Nanobody variants against a bacterial antibiotic biosynthesis monooxygenase

Our target was a bacterial antibiotic biosynthesis monooxygenase, or possibly one domain of it, with this sequence: MGATDPVVVLAHWHTTDDALDTVLAQIAALRPQSLAEPGCLDYQAFQSVLDPTHLVLVEHYRDAAALDEHLASPHYQELVMGRVRPLLTDRQVELLAPAPTS

The site combined a helical surface, running from Ala64 to Arg85, with a neighbouring strand that included Arg91, Val93 and Leu95.

The starting nanobody read: EVQLVESGGGVVQPGRSLRLSCAASGFTSSHQISHWVRQAPGKGLEWIGNILLAGTTFYNPSLKSLVTISRDDSTNTLYLQMNSLRAEDTAIYYCAKSDDPFPTSSSLKYFDYWGKGTLVTVSS

This is the structural model for those sequences.
């Protein structure tokens, strides 16, 4: 993955019935703050039809530096690491690149 | 196979500098943040710092003036430069990978990949 290539983040968040409403509230707060970052191009969240406590976030960043800025942001630290992460039973994050247009 | 292999440890006199290396191999498209962590004899794990995807670095505030983390992407190698070493810096030094950019002592156990460690002994 090149330093100037766009970065797509696919995050799987697994939570519990008791914590779900709290996690959804944090996502609702995260999205506008993430979209305010100059390098965040899109920030979407989805809920699994088969398991409502399984959430998927699809995030688009202009490049690797934009993702670094997101991870260092106050809202990532406060909301994701501070409030959401303790409520998750499991978490997987993948970094994807757009397919080459060559 | 995913591997992290540290090297560069050994015995060094107080006040000297040392650079540790971590060679990474077998990693897929999944990205993990690269960290240095140490464990002094009889102590718990202590996070030293990290380097993020684009090269942004963060450090444990208590160690920030003593260490520098860098990376060579062409060789897939992570470095830890340590300066003005003291006896209390004697430890096993590990490189590790995680999705947590600011781990706490309790969250270090969730790191996905660990090297075997390299021993640094600061002694006259």
């Amino acid at each position: 993955m090149g330093a100037t290539d766009p970065v797509v983040v696919l995050a799987h968040w697994h939570t519990t019935d008791d914590a779900l409403d709290t996690v959804l509230a944090q996502i609702a707060a995260l999205r506008p703050q993430s979209l305010a970052e100059p390098g965040c191009l899109d920030y979407q969240a989805f809920q699994s039809v088969l398991d409502p406590t399984h959430l998927v976030l699809v995030e688009h960043y202009r490049d690797a530096a934009a993702l670094d800025e997101h991870l260092a942001s106050p809202h990532y630290q406060e909301l994701v690491m501070g409030r959401v992460r303790p409520l998750l039973t499991d978490r997987q994050v993948e970094l994807l690149a757009p397919a080459p247009t060559s | 196979e995913v591997q992290l292999v540290e090297s560069g440890g050994g015995v060094v006199q107080p006040g000297r500098s040392l650079r540790l290396s971590c060679a990474a191999s077998g990693f897929t498209s999944s990205h993990q943040i690269s960290h240095w962590v140490r464990q002094a004899p009889g102590k718990g794990l202590e996070w030293i710092g990290n380097i993020l995807l684009a090269g942004t670095t963060f450090y444990n505030p208590s160690l920030k003036s003593l260490v520098t983390i860098s990376r060579d992407d062409s060789t897939n190698t992570l470095y830890l430069q340590m300066n003005s070493l003291r006896a209390e810096d004697t430890a096993i030094y590990y490189c590790a990978k995680s999705d947590d950019p600011f781990p706490t002592s309790s969250s270090l156990k969730y790191f996905d990949y660990w090297g075997k460690g390299t021993l640094v002994t600061v002694s006259s």

Residues are numbered sequentially along each chain, without an antibody numbering scheme. Every structure and binding outcome here was computed, and none was measured. Each trial changed the best nanobody so far, which we will call the parent sequence, and was judged against it.

We began in CDR2 with Leu52→Arg, replacing a leucine that rested against the target's Asp68 and Leu71. Predicted affinity fell sharply, and the nanobody could no longer be placed reliably. An arginine near an aspartate might look attractive, but this spot probably needed a compact hydrophobic side chain more than an opposite charge.

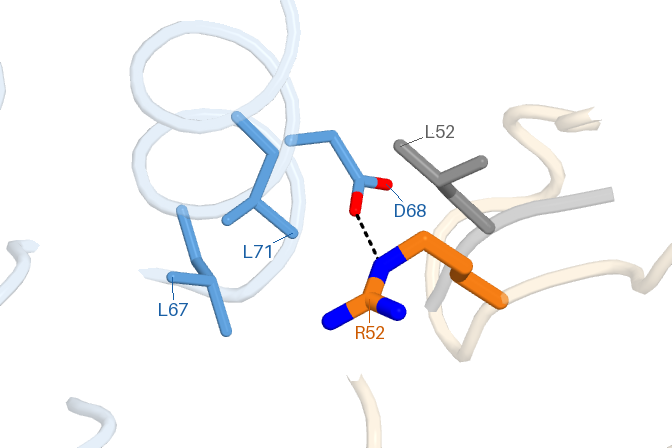
Leu52→Arg is shown with the old side chain in gray, the new one in orange, and target residues Leu67, Asp68 and Leu71 in blue. In every panel, a dashed line is a polar contact in that particular model; the text goes by what most predictions agree on, which may be fewer bonds.

Next came Ser105→Pro, at a CDR3 position with no lasting contact with the target. The substitution was predicted to be neutral and was not kept. Proline made no stable contact either, although the binder's His31 reached target Leu71. The loop apparently tolerated a stiffer residue here without profiting from it.

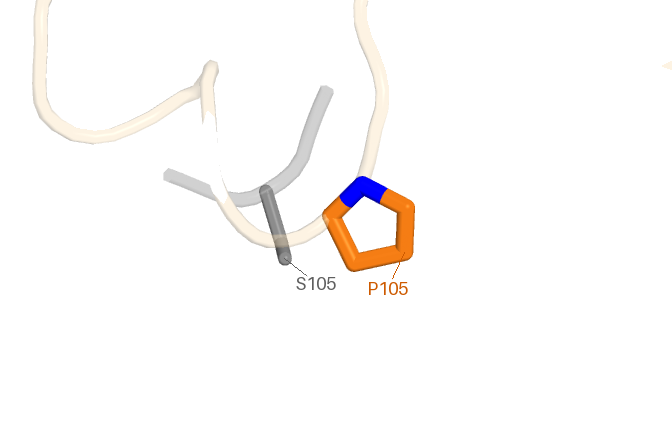
Ser105→Pro is shown with no target residue close enough to draw.

The third trial combined Gly55→Ile + Pro101→Met. Gly55, in CDR2, made a backbone hydrogen bond to target Asp68, while Pro101, in CDR3, lay against target Tyr76 and Met81. The pair was predicted to impair binding. The nanobody shifted, with Ile55 keeping the hydrogen bond and Met101 touching target Leu71 instead. Losing the proline may have loosened CDR3, but we cannot separate the two effects.

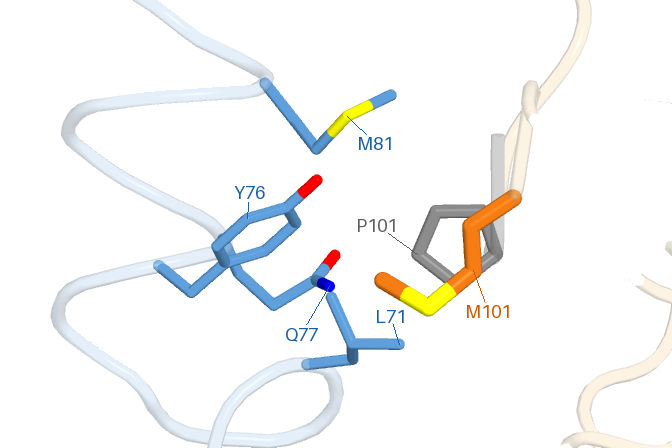
Pro101→Met is shown beside target Leu71, Tyr76, Gln77 and Met81.

With Leu52→Lys we returned to the leucine that met target Asp68 and Leu71. This was predicted to be strongly deleterious. Lysine only grazed Asp68, and the nanobody moved, losing the packing of its Thr56, Phe58 and Pro101 against target Asp68, Ala72 and Tyr76, respectively. As with arginine, a long charged side chain seemed a poor replacement for leucine's nonpolar bulk.

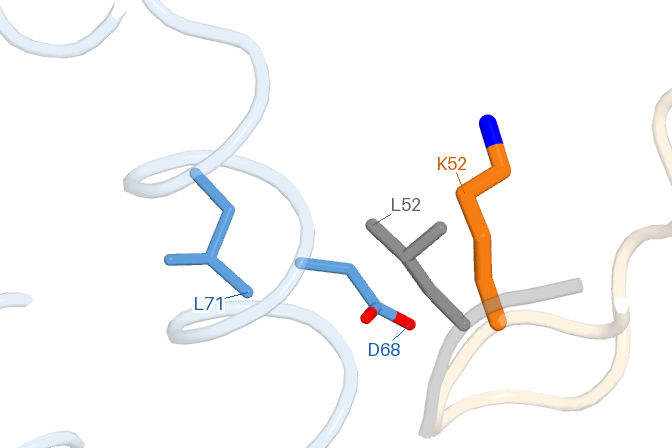
Leu52→Lys appears with target Asp68 and Leu71.

Thr104→Ser removed a methyl group from a CDR3 residue that had no steady partner on the target. Predicted affinity rose, and this variant became the parent sequence. Serine had no steady partner either, so its contacts do not explain the gain. An effect on the shape of the loop is one possibility.

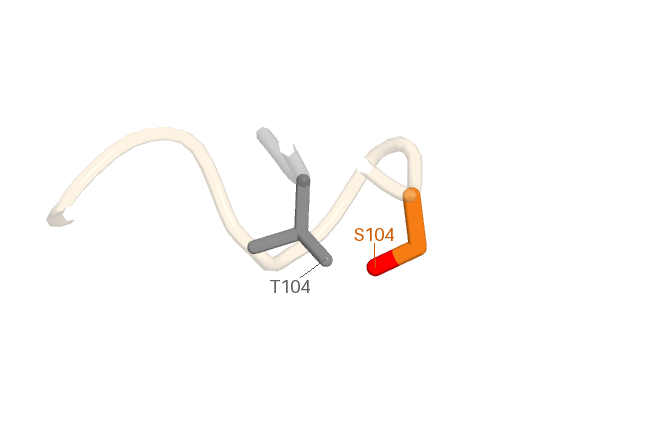
Thr104→Ser appears with no target residue near enough to include.

Pro101→Leu then replaced a proline that, in the new parent sequence, touched target Leu71, Tyr76 and Met81. The change was predicted to be deleterious. Leucine settled against target Ala72 and Gln77, with a backbone hydrogen bond to the latter. The binder's Asp99 picked up target Leu71 and Tyr76, but its Thr56 lost hold of target Asp68. Proline's ring may have kept CDR3 in a shape that let CDR2 sit properly too.

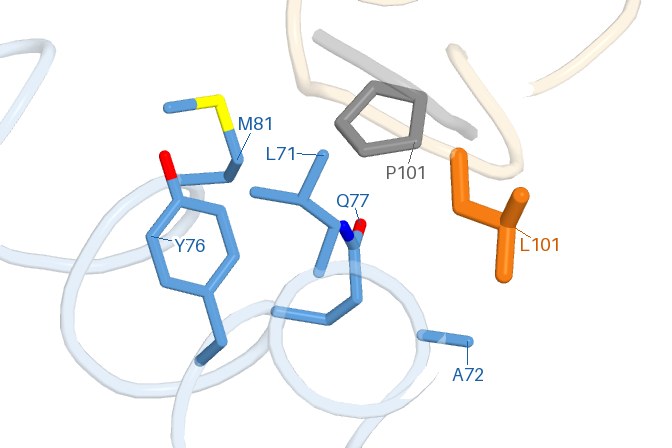
Pro101→Leu is drawn among target Leu71, Ala72, Tyr76, Gln77 and Met81.

One position earlier, Asp100→Thr altered a residue lying against target Met81. Predicted affinity fell. Threonine kept that contact and also touched target Arg91, but the binder's Asp99 lost a salt bridge to target Arg85, and its Phe102 left target Ala72. A negative charge probably suited this arginine-bearing part of the site better.

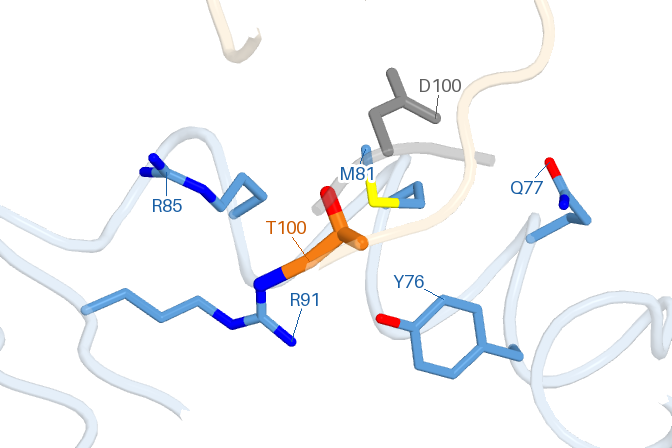
Asp100→Thr is shown with target Tyr76, Gln77, Met81, Arg85 and Arg91.

The next trial paired Thr56→Ser + Phe102→Val. Thr56 packed against target Asp68 and hydrogen-bonded to it through both backbone and side chain, while Phe102, in CDR3, touched target Ala72 and Gln77. Together they were predicted to impair binding severely. Serine preserved the Asp68 contacts, but the pose changed and valine lay against target Met81. The binder's Asp99 lost its salt bridges, and its Asp100 took over target Arg91. The missing aromatic ring was a plausible cause, though this trial did not isolate it.

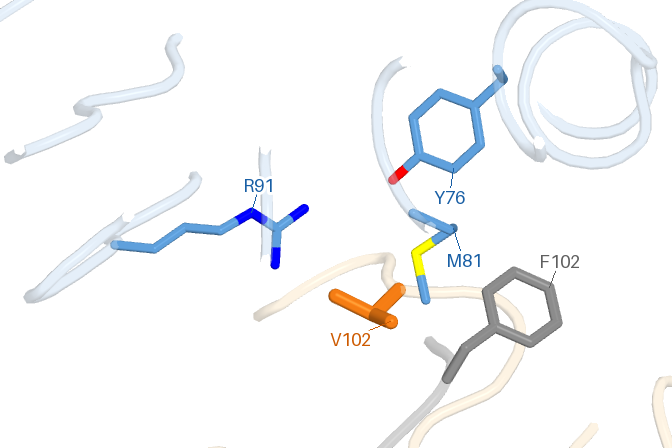
Phe102→Val is shown near target Tyr76, Met81 and Arg91, with the old binder laid onto the new pose.

Leu52→Asn put an amide in place of the leucine, which now rested only on target Asp68. Predicted affinity fell steeply, and no dependable pose emerged. Asparagine is close to leucine in size, which suggests that polarity itself was a problem at this position.

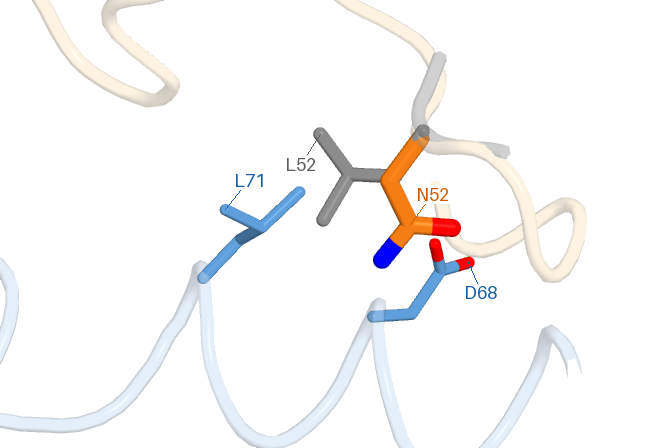
Leu52→Asn is shown beside target Asp68 and Leu71, with the variant laid onto the earlier design's pose.

Phe102→Tyr added a hydroxyl to the ring that met target Ala72 and Gln77. This was predicted to impair binding. The nanobody repositioned, bringing the tyrosine against target Tyr76. The binder's Asp99 gave up its salt bridges to target Arg85 and Arg91, while its Asp100 left target Met81 and paired with Arg91. The polar hydroxyl may have been hard to accommodate where the plain ring had sat.

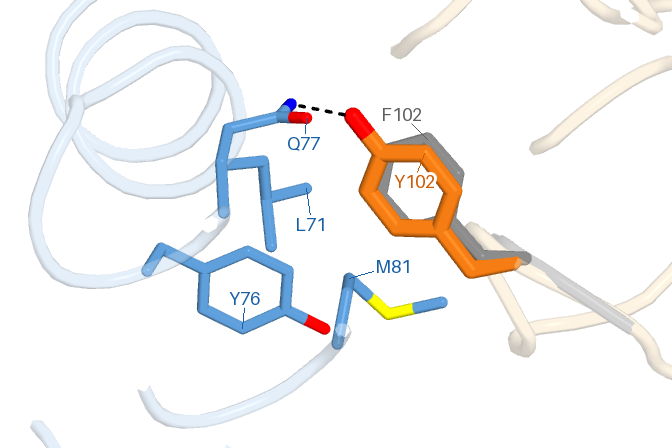
Phe102→Tyr is drawn with target Leu71, Tyr76, Gln77 and Met81, with the old binder superimposed on the new pose.

Over in CDR1, His31→Pro replaced a histidine touching target Leu71, Val93 and Leu95. It was predicted to be beneficial and joined Thr104→Ser in the parent sequence. Proline stayed against Val93 and Leu95, and the binder's Ser30 gained a hydrogen bond to the backbone of Val93. CDR2 adjusted too, giving up some packing while its Leu53 reached target Leu71 and its Gly55 backbone bonded to target Asp68. A rigid nonpolar ring likely suited the strand's hydrophobic side chains and helped position Ser30.

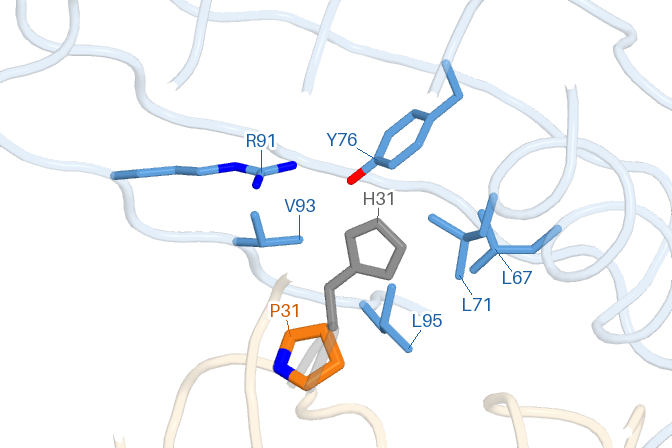
His31→Pro appears among target Leu67, Leu71, Tyr76, Arg91, Val93 and Leu95.

Leu52→Asn came up again on this updated parent sequence, where the leucine still lay against target Asp68. The substitution was predicted to be highly deleterious, once more leaving the nanobody without a reliable placement. The change in CDR1 had apparently not relieved the need for a hydrophobic residue here.

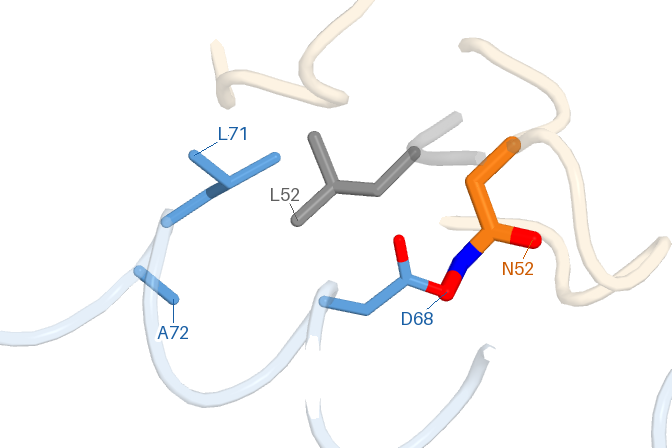
Leu52→Asn is shown with target Asp68, Leu71 and Ala72.

Ala54→Ser + Gly55→Arg changed two adjacent CDR2 residues. Both made backbone hydrogen bonds to target Asp68, and the alanine also nestled against target Ala64 and Asp68. Predicted affinity fell a long way, and the modelled complex was too uncertain to give contacts. This turn lay close to the helix and may have had little room for larger, more polar side chains, though either substitution could have been responsible.

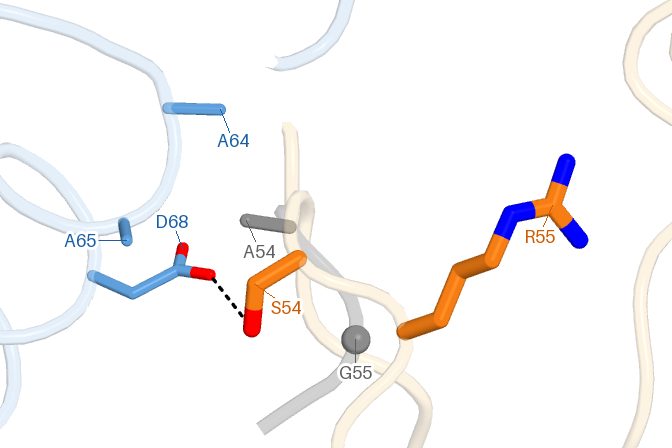
Ala54→Ser + Gly55→Arg appears beside target Ala64, Ala65 and Asp68.

Ser29→Phe + Asp99→Asn involved two loops. Ser29, in CDR1, just brushed target Val93, and Asp99, in CDR3, formed salt bridges with target Arg85 and Arg91. The pair was predicted to improve binding, and both substitutions entered the parent sequence. In a shifted pose, Asn99 lay against target Glu94 and Leu95, while Phe29 had no consistent contact. The binder's Pro31 gained target Met1 and Leu96, and its Ile33 gained target Leu95, although its Ser30 and Pro31 let go of target Val93. Broader packing along the strand may have outweighed the lost salt bridges, but neither substitution can take the credit alone.

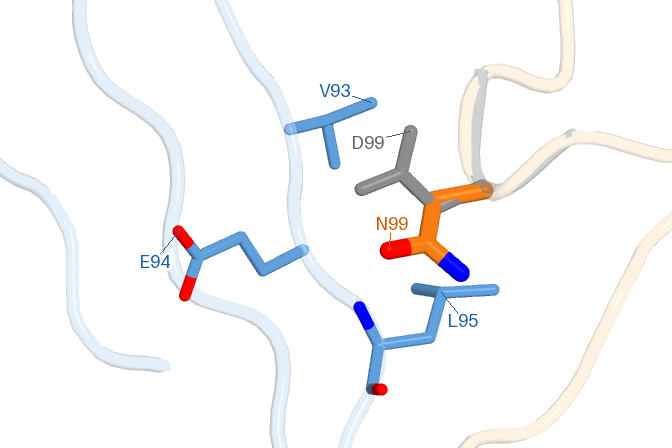
Asp99→Asn is shown with target Val93, Glu94 and Leu95, with the old binder laid onto the new pose.

Phe102→Val was then tried by itself. In the current pose the phenylalanine sat among target Leu71, Tyr76 and Met81, with a backbone hydrogen bond to target Arg85. The change was predicted to be strongly deleterious. Valine retained only Met81, and the binder's Leu53 came away from target Ala64. A short branched side chain probably could not span the hydrophobic patch that the ring had covered.

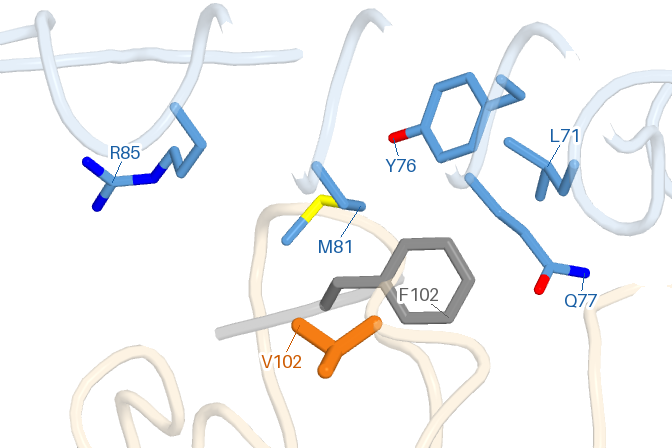
Phe102→Val is drawn among target Leu71, Tyr76, Gln77, Met81 and Arg85.

Back in CDR2, Leu53→Asn replaced a leucine that touched target Met1 and Ala64 and bonded through its backbone to target Asp68. There was a large fall in predicted affinity. Asparagine kept only the Met1 contact, and a new backbone hydrogen bond from the binder's Phe102 to target Arg91 did not compensate. Nonpolar packing here likely helped hold the CDR2 backbone against Asp68.

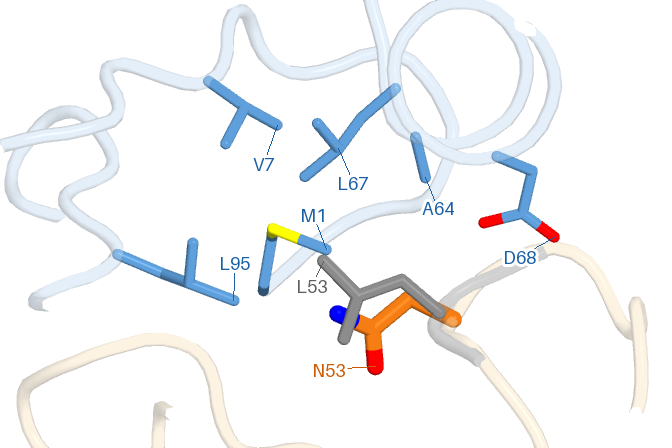
Leu53→Asn appears with target Met1, Val7, Ala64, Leu67, Asp68 and Leu95.

Phe58→Tyr + Asn99→Trp altered a CDR2 ring resting on target Ala72 and the CDR3 amide lying against target Glu94 and Leu95. The combination was predicted to impair binding greatly. Tyrosine only skimmed target Leu71 and Ala72, while tryptophan lay along target Arg91, Gln92 and Val93. The binder's Ser30 gained a hydrogen bond to the backbone of target Leu95, but its Ile33 and Leu53 lost target Leu95 and Ala64, respectively. Added bulk at either position may have disturbed the fit.

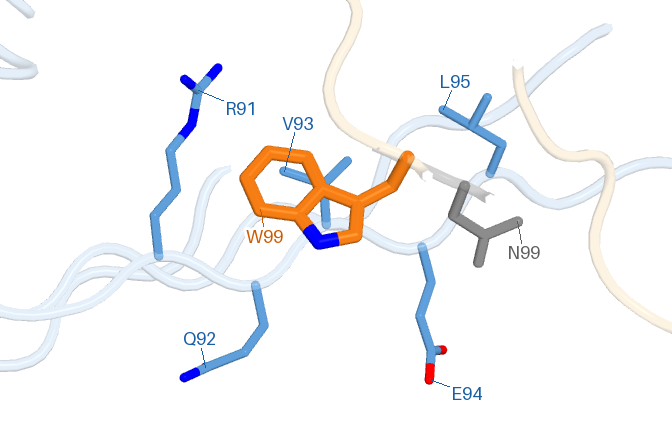
Asn99→Trp is shown beside target Arg91, Gln92, Val93, Glu94 and Leu95.

The best design overall therefore carried Ser29→Phe + His31→Pro + Asp99→Asn + Thr104→Ser. Its predicted binding was far better than that of the starting nanobody, and its interface was modelled with confidence. Its sequence was: EVQLVESGGGVVQPGRSLRLSCAASGFTFSPQISHWVRQAPGKGLEWIGNILLAGTTFYNPSLKSLVTISRDDSTNTLYLQMNSLRAEDTAIYYCAKSNDPFPSSSSLKYFDYWGKGTLVTVSS

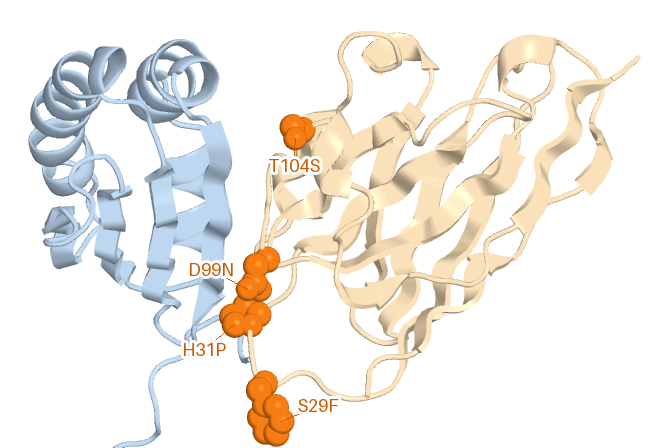
The whole final complex is shown with the target in pale blue, the binder in pale orange, and the side chains that differ from the start as orange spheres.

So what did this target want from a binder? The predictions favored a CDR2 turn gripping target Asp68 through the backbone of binder residues 53 to 56 and the hydroxyl of Thr56. Around that anchor they favored hydrophobic leucines at 52 and 53. The best design also kept small residues at 54 and 55 and phenylalanine at 58, although those positions were changed only in pairs.

In CDR3, the predictions favored an acidic residue at 100 near target Arg91, proline at 101, and a plain aromatic ring at 102 over target Leu71, Tyr76 and Met81. Serine was preferred to threonine at 104 for reasons the contacts did not reveal. Toward the strand around target Leu95, they favored a compact nonpolar proline at 31, along with asparagine at 99 when paired with phenylalanine at 29.

The changes to avoid, by these predictions, were charged or polar replacements for the CDR2 leucines, a flexible side chain in place of the binder's Pro101, and a smaller or hydroxylated one in place of its Phe102. Matching charges alone was a poor guide, since both positive residues tried at 52, right beside target Asp68, sharply lowered predicted affinity.